# Candidate log: a three-helix minibinder against the repressor KstR

The surface under study was a helical face of the HTH-type transcriptional repressor KstR, from an unclassified Chloroflexota bacterium; the chain used may be only one domain of it. The face has a greasy middle of alanine, leucine and proline, flanked by many arginines and lysines, with a few acidic residues at one end. A 70-residue binder of three helices was laid across it. Poses and rankings alike were computed, not measured, and either could be mistaken.

Target, KstR: MSQGPNVARGPAGPRAGDARAAGKQERRERLYDAALALFREQGYEQTTVDQIARRAGLAKGTFFNYFPTKDAILRYMGEREIGRLGAAGMLGGSASAVANLKRFMAALAGSLEADRALVKLIFDKGVTVPELLIGNAGGFSIRPAASLMIRRAQKLREINPLLDPDVLADTLDALYLQQLVRWCNTEVAYPLGERMTGMLDLLLLGIAERPTPAP

Binder, starting design: SSSEEEVEDDLVEVFFIVQEAYNNGGSEDDLEYAKRLLERVMKEVEDSDPVLYEIAAEILAEIKKLLRRR

Computed backbone of the complex, before any changes:
């Protein structure tokens, strides 16, 4: 079907660079929403990438422009949820950035506890040791969100501003991921939120802003 | 509020783009988009959250450095 001349379009669109990036993100979100719905309706193993693309209203080959594999959508699910919780932590109502970081960790633990089986599925589908330690841990890494909240805490002088916020974020991420992997593989689940906030408290004892000693 | 929700949405998208850039270099189109999102966040929070404004400005400066090297 060729385009007819002078076809009117809707309201003036964004600039070309913005439109392409926004359009790419919109199609990625459509694939994500479709996959989530199908996973809930018929299960992960029963769902194909063709079904996901069709449900999203996209051509079959389009899926692979956004996700190299079906399990890459699972990783994206983690990234999106952690991003939402991190942004909420940055915008949180408490004057204390450390209090907002604790709330982020508690909210994250609640989200993970709500679907422990899905968390275990994602790890079982091939989060490799390098991905866990260096990459984004199958979508579970909190490093970018933690870095931003730590930077806020440093600006507010709640965390020592001379420390490297990315090293601090890496440290918190490593402690959290170790507990996440342990927790989803125990026979009897323990309260993940209490464990994660307890670990954060221990870390904060070592990195909190200290009073300058009097001469 | 709907203004706070817009800032939240913009930050989520910036997190995603920055993580891809950190891991894989990021595309010029994505980095330009992240730049515009950060500029919008800064305008929105300039008076209400000057600490977030400063953090966004620092990230924006890093994105601009990446774009200049292209």
């Amino acid at each position: 079907m060729s385009q007819g001349p002078n076809v009117a379009r809707g309201p003036a669109g964004p600039r070309a660079g913005d439109a392409r990036a926004a359009g790419k993100q919109e199609r990625r979100e459509r694939l994500y929403d479709a996959a989530l719905a199908l996973f809930r309706e018929q299960g992960y193993e029963q769902t194909t990438v063709d079904q996901i693309a069709r449900r999203a209203g996209l051509a079959k080959g389009t899926f692979f422009n956004y996700f190299p594999t079906k399990d890459a959508i699972l990783r994206y699910m983690g990234e999106r949820e952690i991003g939402r919780l991190g942004a909420a932590g940055m915008l949180g109502g408490s004057a204390s950035a450390v209090a907002n970081l604790k709330r982020f960790m508690a909210a994250l633990a609640g989200s993970l506890e709500a679907d422990r089986a899905l968390v275990k599925l994602i790890f079982d589908k091939g989060v490799t040791v390098p991905e866990l330690l260096i990459g984004n841990a199958g979508g579970f890494s909190i490093r970018p969100a933690a870095s931003l909240m730590i930077r806020r805490a440093q600006k507010l002088r709640e965390i020592n501003p001379l420390l490297d916020p990315d090293v601090l974020a890496d440290t918190l991420d490593a402690l959290y991921l170790q507990q996440l992997v342990r927790w989803c593989n125990t026979e009897v689940a323990y309260p993940l939120g209490e464990r994660m906030t307890g670990m954060l408290d221990l870390l904060l004892l070592g990195i909190a802003e200290r009073p300058t000693p009097a001469p | 509020s709907s203004s706070e929700e817009e800032v939240e949405d913009d930050l989520v998208e910036v997190f995603f783009i920055v993580q891809e850039a950190y891991n894989n270099g990021g595309s010029e189109d994505d980095l330009e988009y992240a730049k515009r999102l950060l500029e919008r966040v800064m305008k929105e929070v300039e008076d209400s959250d000057p600490v977030l404004y400063e953090i966004a400005a620092e990230i924006l400066a890093e994105i601009k450095k990446l774009l200049r090297r292209r």

In the starting pose, binder helix 1 ran along the greasy middle. Its Leu11 and Phe15 packed against target Ala87, and Phe15 also reached target Ala145 and Leu148. Binder Phe16 lay on target Tyr76. Helix 2 met the target's Asp18, Ala21 and Lys24, while helix 3 set acidic residues against target Arg152 and Lys155. This design was the first template.

## 1. Leu52Val

Leu52, on binder helix 3, only grazed target Met90, Leu91 and Arg152. The edit trimmed it to a smaller aliphatic side chain.

According to the prediction, the Leu52Val variant bound the target no differently from the template, which was kept. Val52 packed on target Leu91 in a slightly shifted pose. One greasy residue had replaced another at the edge of the contact, which probably explains the small effect.

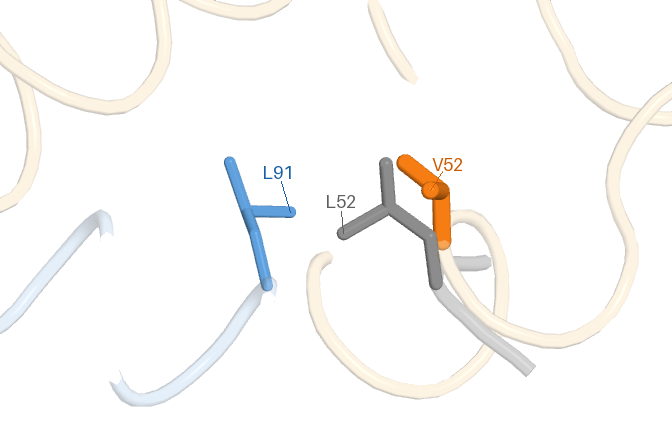
Leu52Val, with the old side chain gray, the new one orange and target Leu91 blue; the old binder is laid onto the new pose. The close-ups each come from a single predicted structure, whose polar contacts are dashed; the description keeps to bonds found in a majority of the models.

## 2. Arg36Tyr + Asp49Leu

Arg36, on helix 2, paired with target Asp18, though target Arg15 sat nearby with the same charge. Asp49, in the loop before helix 3, paired with target Arg152. Both edits replaced a charged residue with an uncharged one.

Here's the takeaway for Arg36Tyr + Asp49Leu: predicted binding deteriorated badly, and the template stood. No reliable pose came out, so the new contacts could not be read. Losing two charge pairs at once may have contributed, but the two edits could not be told apart.

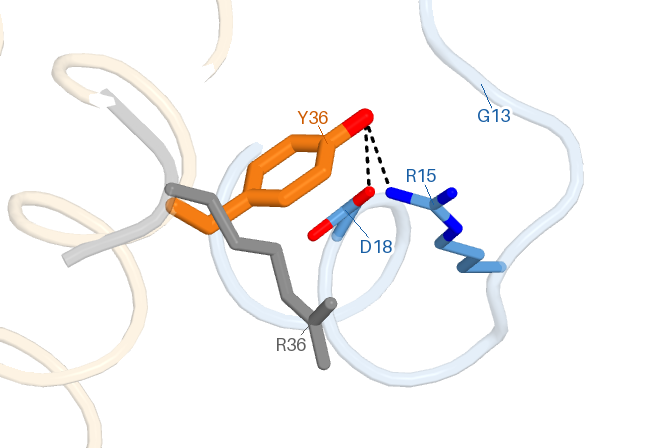
Arg36Tyr, with target Gly13, Arg15 and Asp18 drawn.

## 3. Leu11Val + Phe15Met

Both residues sat on helix 1 over the greasy middle. Leu11 packed on target Ala87 and Leu91; Phe15 packed on target Gly83, Gly86, Ala87, Ala145 and Leu148. The edits brought in a smaller aliphatic and a flexible, unbranched side chain.

Mutant: Leu11Val + Phe15Met; predicted classification: affinity-enhancing. Both edits were carried into a new template. Val11 and Met15 touched the same target residues as their predecessors, while nearby Val7 and Glu13 lost contacts. The contact list therefore does not explain the gain. A better fit of the slimmer side chains is possible, but the pair was never separated.

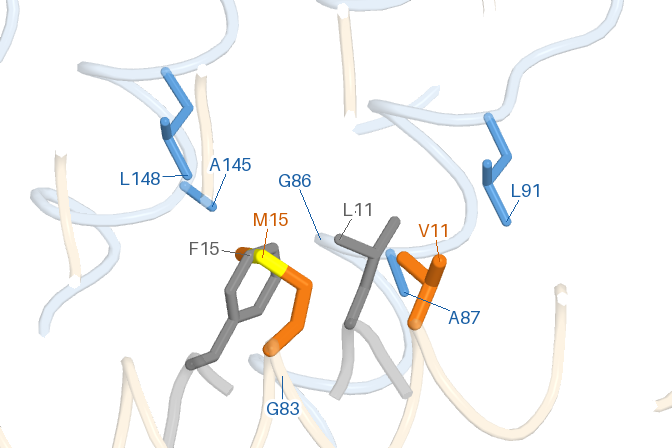
Leu11Val and Phe15Met, with target Gly83, Gly86, Ala87, Leu91, Ala145 and Leu148 drawn.

## 4. Tyr22Leu + Glu58Asp

Tyr22, near the end of helix 1, packed on target Pro144. Glu58, on helix 3, formed salt bridges with target Arg152 and Lys155. One edit removed an aromatic ring; the other kept the negative charge on a shorter side chain.

According to the prediction, the Tyr22Leu + Glu58Asp variant bound the target worse than the template, which stayed in place. The binder settled into a different pose. Leu22 found no lasting partner, and Asp58 held Lys155 but not Arg152. Lost packing and a lost charge pair both fit the result, and their shares are unknown.

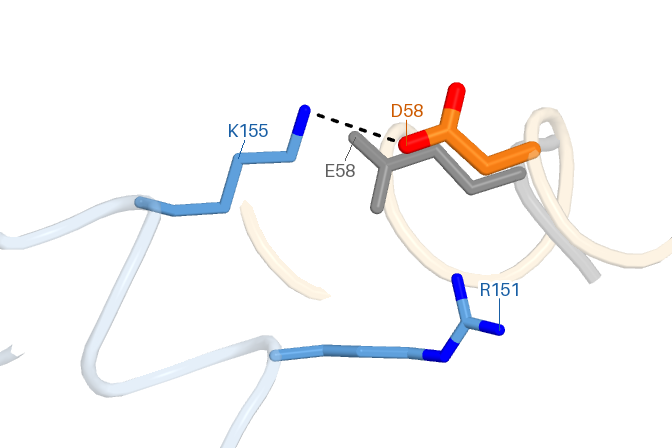
Glu58Asp, with target Arg151 and Lys155 drawn and the old binder laid onto the new pose.

## 5. Phe16Leu

Phe16, on helix 1, packed on target Tyr76, Glu79 and Arg80. The edit swapped its ring for a branched aliphatic side chain.

Here's the takeaway for Phe16Leu: predicted binding deteriorated sharply, and the template kept Phe16. The pose was too uncertain to show what Leu16 touched, so the contacts give no reason for the drop.

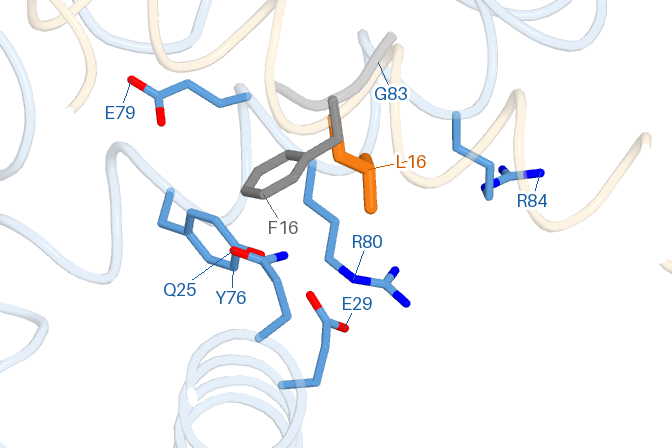
Phe16Leu, with target Gln25, Glu29, Tyr76, Glu79, Arg80, Gly83 and Arg84 drawn.

## 6. Glu13Lys

Glu13, on helix 1, brushed target Gln25 in this template; in the starting pose it had also paired with target Arg80. The edit reversed its charge.

Mutant: Glu13Lys; predicted classification: affinity-reducing. The template was unchanged. Lys13 made no lasting contact, even though Asp30 and Arg36 of the binder picked up contacts with target Lys24 and Asp18. A likely reason is that a positive side chain was poorly placed near the positive Arg80.

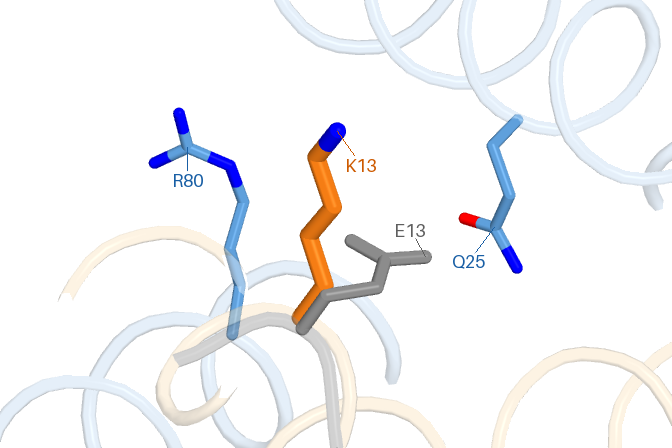
Glu13Lys, with target Gln25 and Arg80 drawn.

## 7. Phe16Ile

The same Phe16, still packed on target Tyr76, Glu79 and Arg80, was now exchanged for isoleucine, an aliphatic residue of the same size as leucine.

According to the prediction, the Phe16Ile variant bound the target better than the template, and Ile16 was carried forward. It packed on target Tyr76, Arg80 and Gly83. Elsewhere, binder Val12 packed on target Arg84, Glu20 on Tyr76, and Asp30 paired with Lys24. Leucine is equally greasy, so greasiness alone cannot be the reason; the different branching of isoleucine may matter, but the contacts do not settle it.

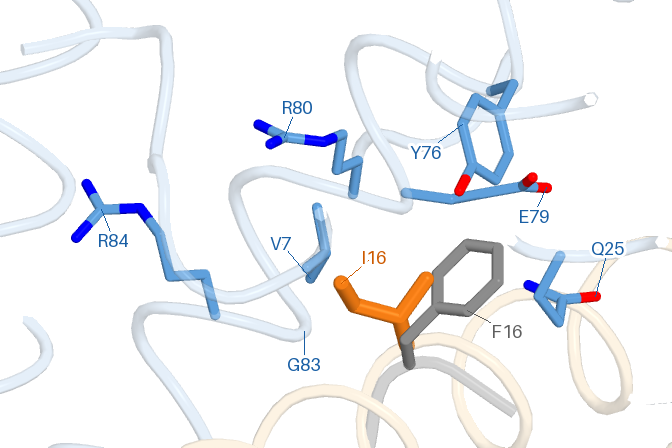
Phe16Ile, with target Val7, Gln25, Tyr76, Glu79, Arg80, Gly83 and Arg84 drawn.

## 8. Ser3Thr

Ser3, at the start of helix 1, had no lasting contact with the target. The edit added one methyl group and kept the hydroxyl.

Here's the takeaway for Ser3Thr: predicted binding held steady, and the template was retained. Thr3 also stayed clear of the target, which fits the lack of effect.

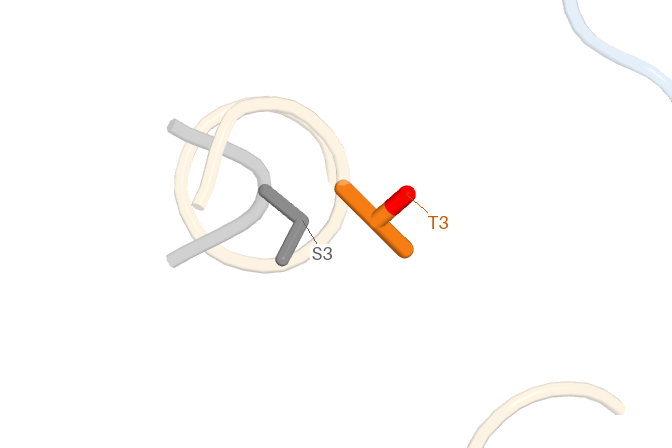
Ser3Thr, with no target residue close enough to be drawn.

## 9. Glu58Trp

Glu58, on helix 3, still bridged to target Arg152 and Lys155. The edit put a large, uncharged aromatic in its place.

Mutant: Glu58Trp; predicted classification: affinity-reducing. Glu58 stayed in the template. Trp58 packed on target Arg84 and Ala87, but in a different pose. The new packing probably did not repay the loss of two charge pairs.

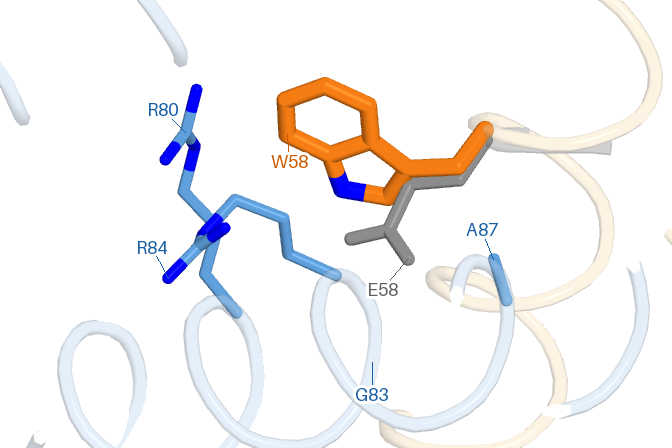
Glu58Trp, with target Arg80, Gly83, Arg84 and Ala87 drawn and the old binder laid onto the new pose.

## 10. Asn24Ser + Tyr33Arg

Asn24, in the loop after helix 1, grazed target Glu79. Tyr33, on helix 2, packed on target Asp18 and Ala21. The edits shortened the first and turned the second from an aromatic into a positive charge.

According to the prediction, the Asn24Ser + Tyr33Arg variant bound the target far worse than the template, which was kept. Neither new residue held a contact. Ile16 also came off target Tyr76, Asn23 lost its hydrogen bond to Glu79, and Asp30 lost its salt bridge with Lys24. Loss of the tyrosine's packing is a plausible cause, but the edits were made together.

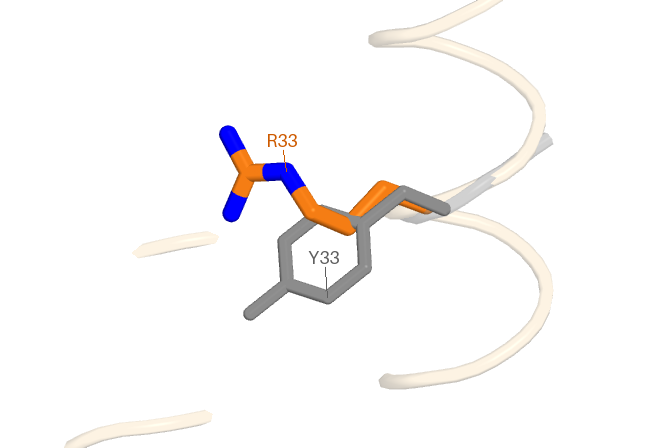
Tyr33Arg, with no target residue close enough to be drawn and the old binder laid onto the new pose.

## 11. Asp9Ser

Asp9, on helix 1, had no lasting contact with the target. The edit replaced its negative charge with a small polar group.

Here's the takeaway for Asp9Ser: predicted binding deteriorated severely, and Asp9 remained in the template. Ser9 touched nothing either. Binder Glu54 lost its salt bridge with target Arg152, while Asp30 gained one with Arg28. These changes do not account for so large a drop.

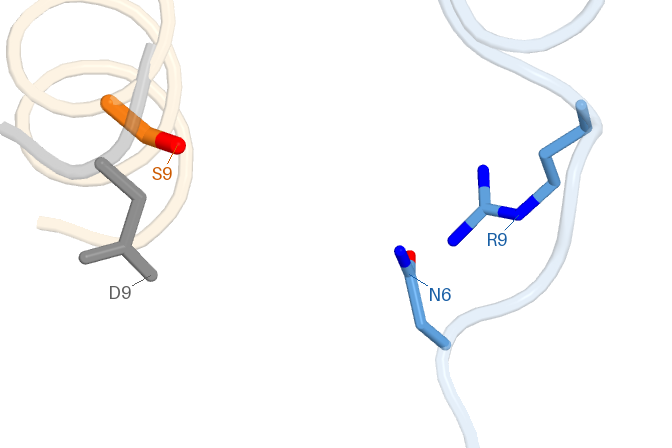
Asp9Ser, with target Asn6 and Arg9 drawn.

## 12. Glu20Met

Glu20, on helix 1, formed a salt bridge with target Arg28 and packed on Tyr76 and Glu79, leaving its negative charge close to that of Glu79. The edit gave it a flexible, uncharged side chain.

Mutant: Glu20Met; predicted classification: affinity-enhancing. Met20 joined the template. It packed on the same three target residues, Arg28, Tyr76 and Glu79. Relief from the repulsion with Glu79 likely helped, and binder Asp30 now paired with Arg28 instead.

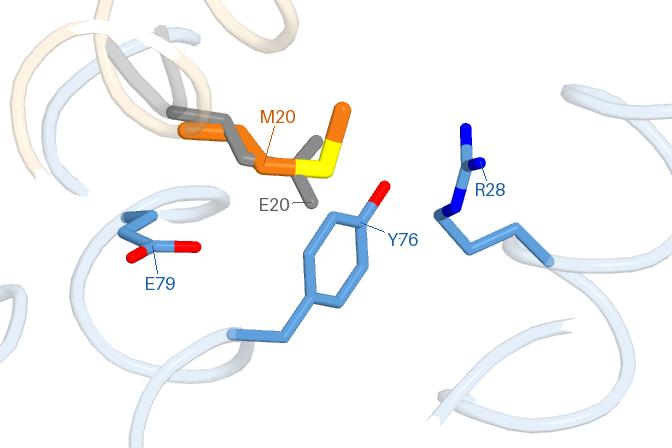
Glu20Met, with target Arg28, Tyr76 and Glu79 drawn.

## 13. Leu52Val

This edit returned on the newer template, where Leu52 of helix 3 only skimmed target Leu91.

According to the prediction, the Leu52Val variant bound the target no differently from the template, which did not change. Val52 packed on Leu91, and neighboring Ile55 reached it too. As before, the swap kept a greasy side chain at the margin, which probably left little to gain or lose.

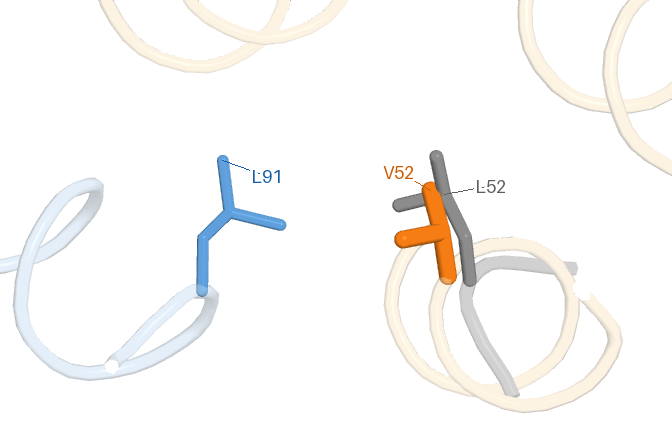
Leu52Val on the newer template, with target Leu91 drawn.

## 14. Arg36Ser

Arg36, on helix 2, held a salt bridge with target Asp18. The edit replaced it with a short, uncharged residue.

Here's the takeaway for Arg36Ser: predicted binding held steady, and Arg36 was kept. Ser36 only just met Asp18. The salt bridge apparently contributed little here, perhaps because target Arg15 lies near enough to repel the arginine.

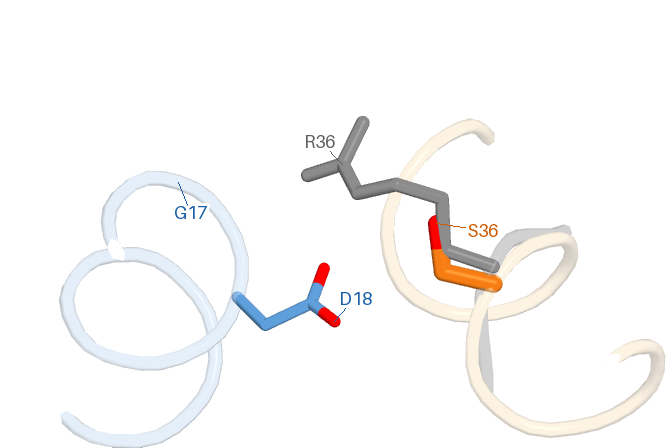
Arg36Ser, with target Gly17 and Asp18 drawn.

## 15. Ile55Val

Ile55, on helix 3, packed on target Met90 and Arg152. The edit shortened it slightly.

Mutant: Ile55Val; predicted classification: affinity-neutral. The template was left alone. Val55 kept Met90 but lost Arg152. The surviving greasy contact was probably the more useful of the two.

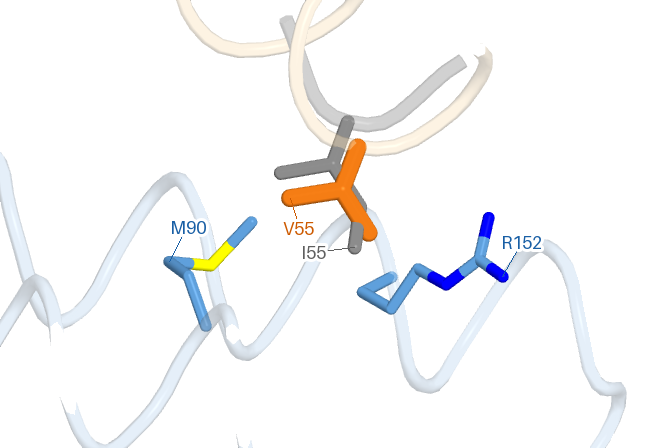
Ile55Val, with target Met90 and Arg152 drawn.

## 16. Glu13Ala + Asn23Pro

Glu13 packed on target Gln25. Asn23, at the end of helix 1, hydrogen-bonded to target Glu79 and packed against it. The edits introduced a small methyl side chain and a rigid proline.

According to the prediction, the Glu13Ala + Asn23Pro variant bound the target worse than the template, which was retained. Ala13 had no lasting contact, and Pro23 packed on target Asn136 instead of Glu79. Proline's side chain cannot hydrogen-bond, so losing the polar contact with Glu79 may have hurt, but the contribution of each edit is unknown.

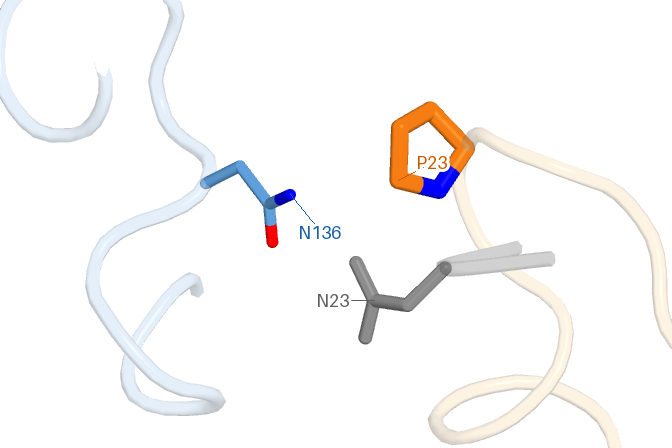
Asn23Pro, with target Asn136 drawn and the old binder laid onto the new pose.

## 17. Asp29Glu + Val51Thr

Asp29, on helix 2, had no lasting contact. Val51, at the start of helix 3, lightly touched target Arg152. One edit lengthened an acid; the other exchanged a methyl for a hydroxyl.

Here's the takeaway for Asp29Glu + Val51Thr: predicted binding held steady, and neither edit was adopted. Glu29 remained free, and Thr51 touched Arg152 as lightly as Val51 had. Such mild changes at the rim probably had little to disturb.

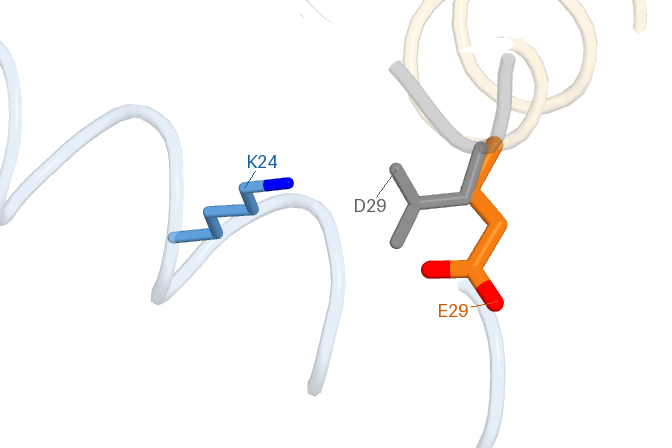
Asp29Glu, with target Lys24 drawn.

## The best candidate

The overall best was the template carrying Leu11Val, Phe15Met, Phe16Ile and Glu20Met, predicted to bind far better than the starting design.

Binder, best design: SSSEEEVEDDVVEVMIIVQMAYNNGGSEDDLEYAKRLLERVMKEVEDSDPVLYEIAAEILAEIKKLLRRR

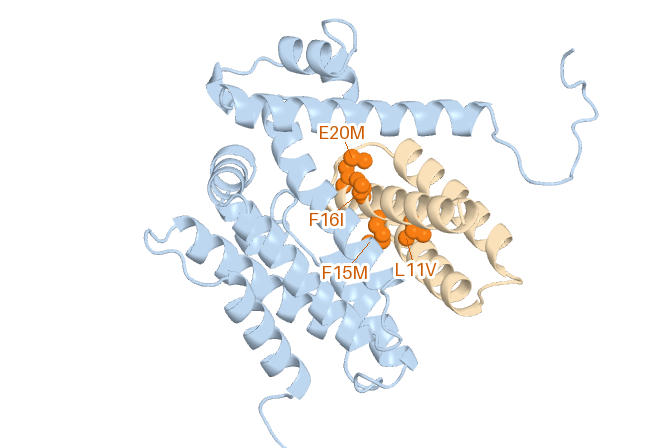
The whole final complex, with the target pale blue, the binder pale orange and the side chains that differ from the start shown as orange spheres.

## What this target wants from a binder

The predictions favored a helix 1 with well-fitted, greasy side chains over the target's middle. Val11 and Met15 served together against Ala87, Leu91, Ala145 and Leu148, though their separate worth is unknown. At position 16, beside target Tyr76 and Arg80, isoleucine was favored over phenylalanine, and leucine was strongly disfavored. At position 20, uncharged methionine suited the space beside target Glu79 better than glutamate.

Around that core, the predictions favored keeping acidic Glu58 opposite target Arg152 and Lys155. Tyr33 against Ala21 and Ala22, Tyr22 on Pro144 and Asn23 on Glu79 also look worth keeping, though each was tested only alongside another edit. Asp9 should stay too, for reasons the contacts do not reveal.

The periphery was more forgiving: valine was tolerated at positions 52 and 55, and serine at 36. What to avoid is lysine at position 13, near target Arg80, and a bulky aromatic in place of the acid at 58. Tyr33Arg and Asn23Pro also warrant caution, with the doubt that paired edits leave.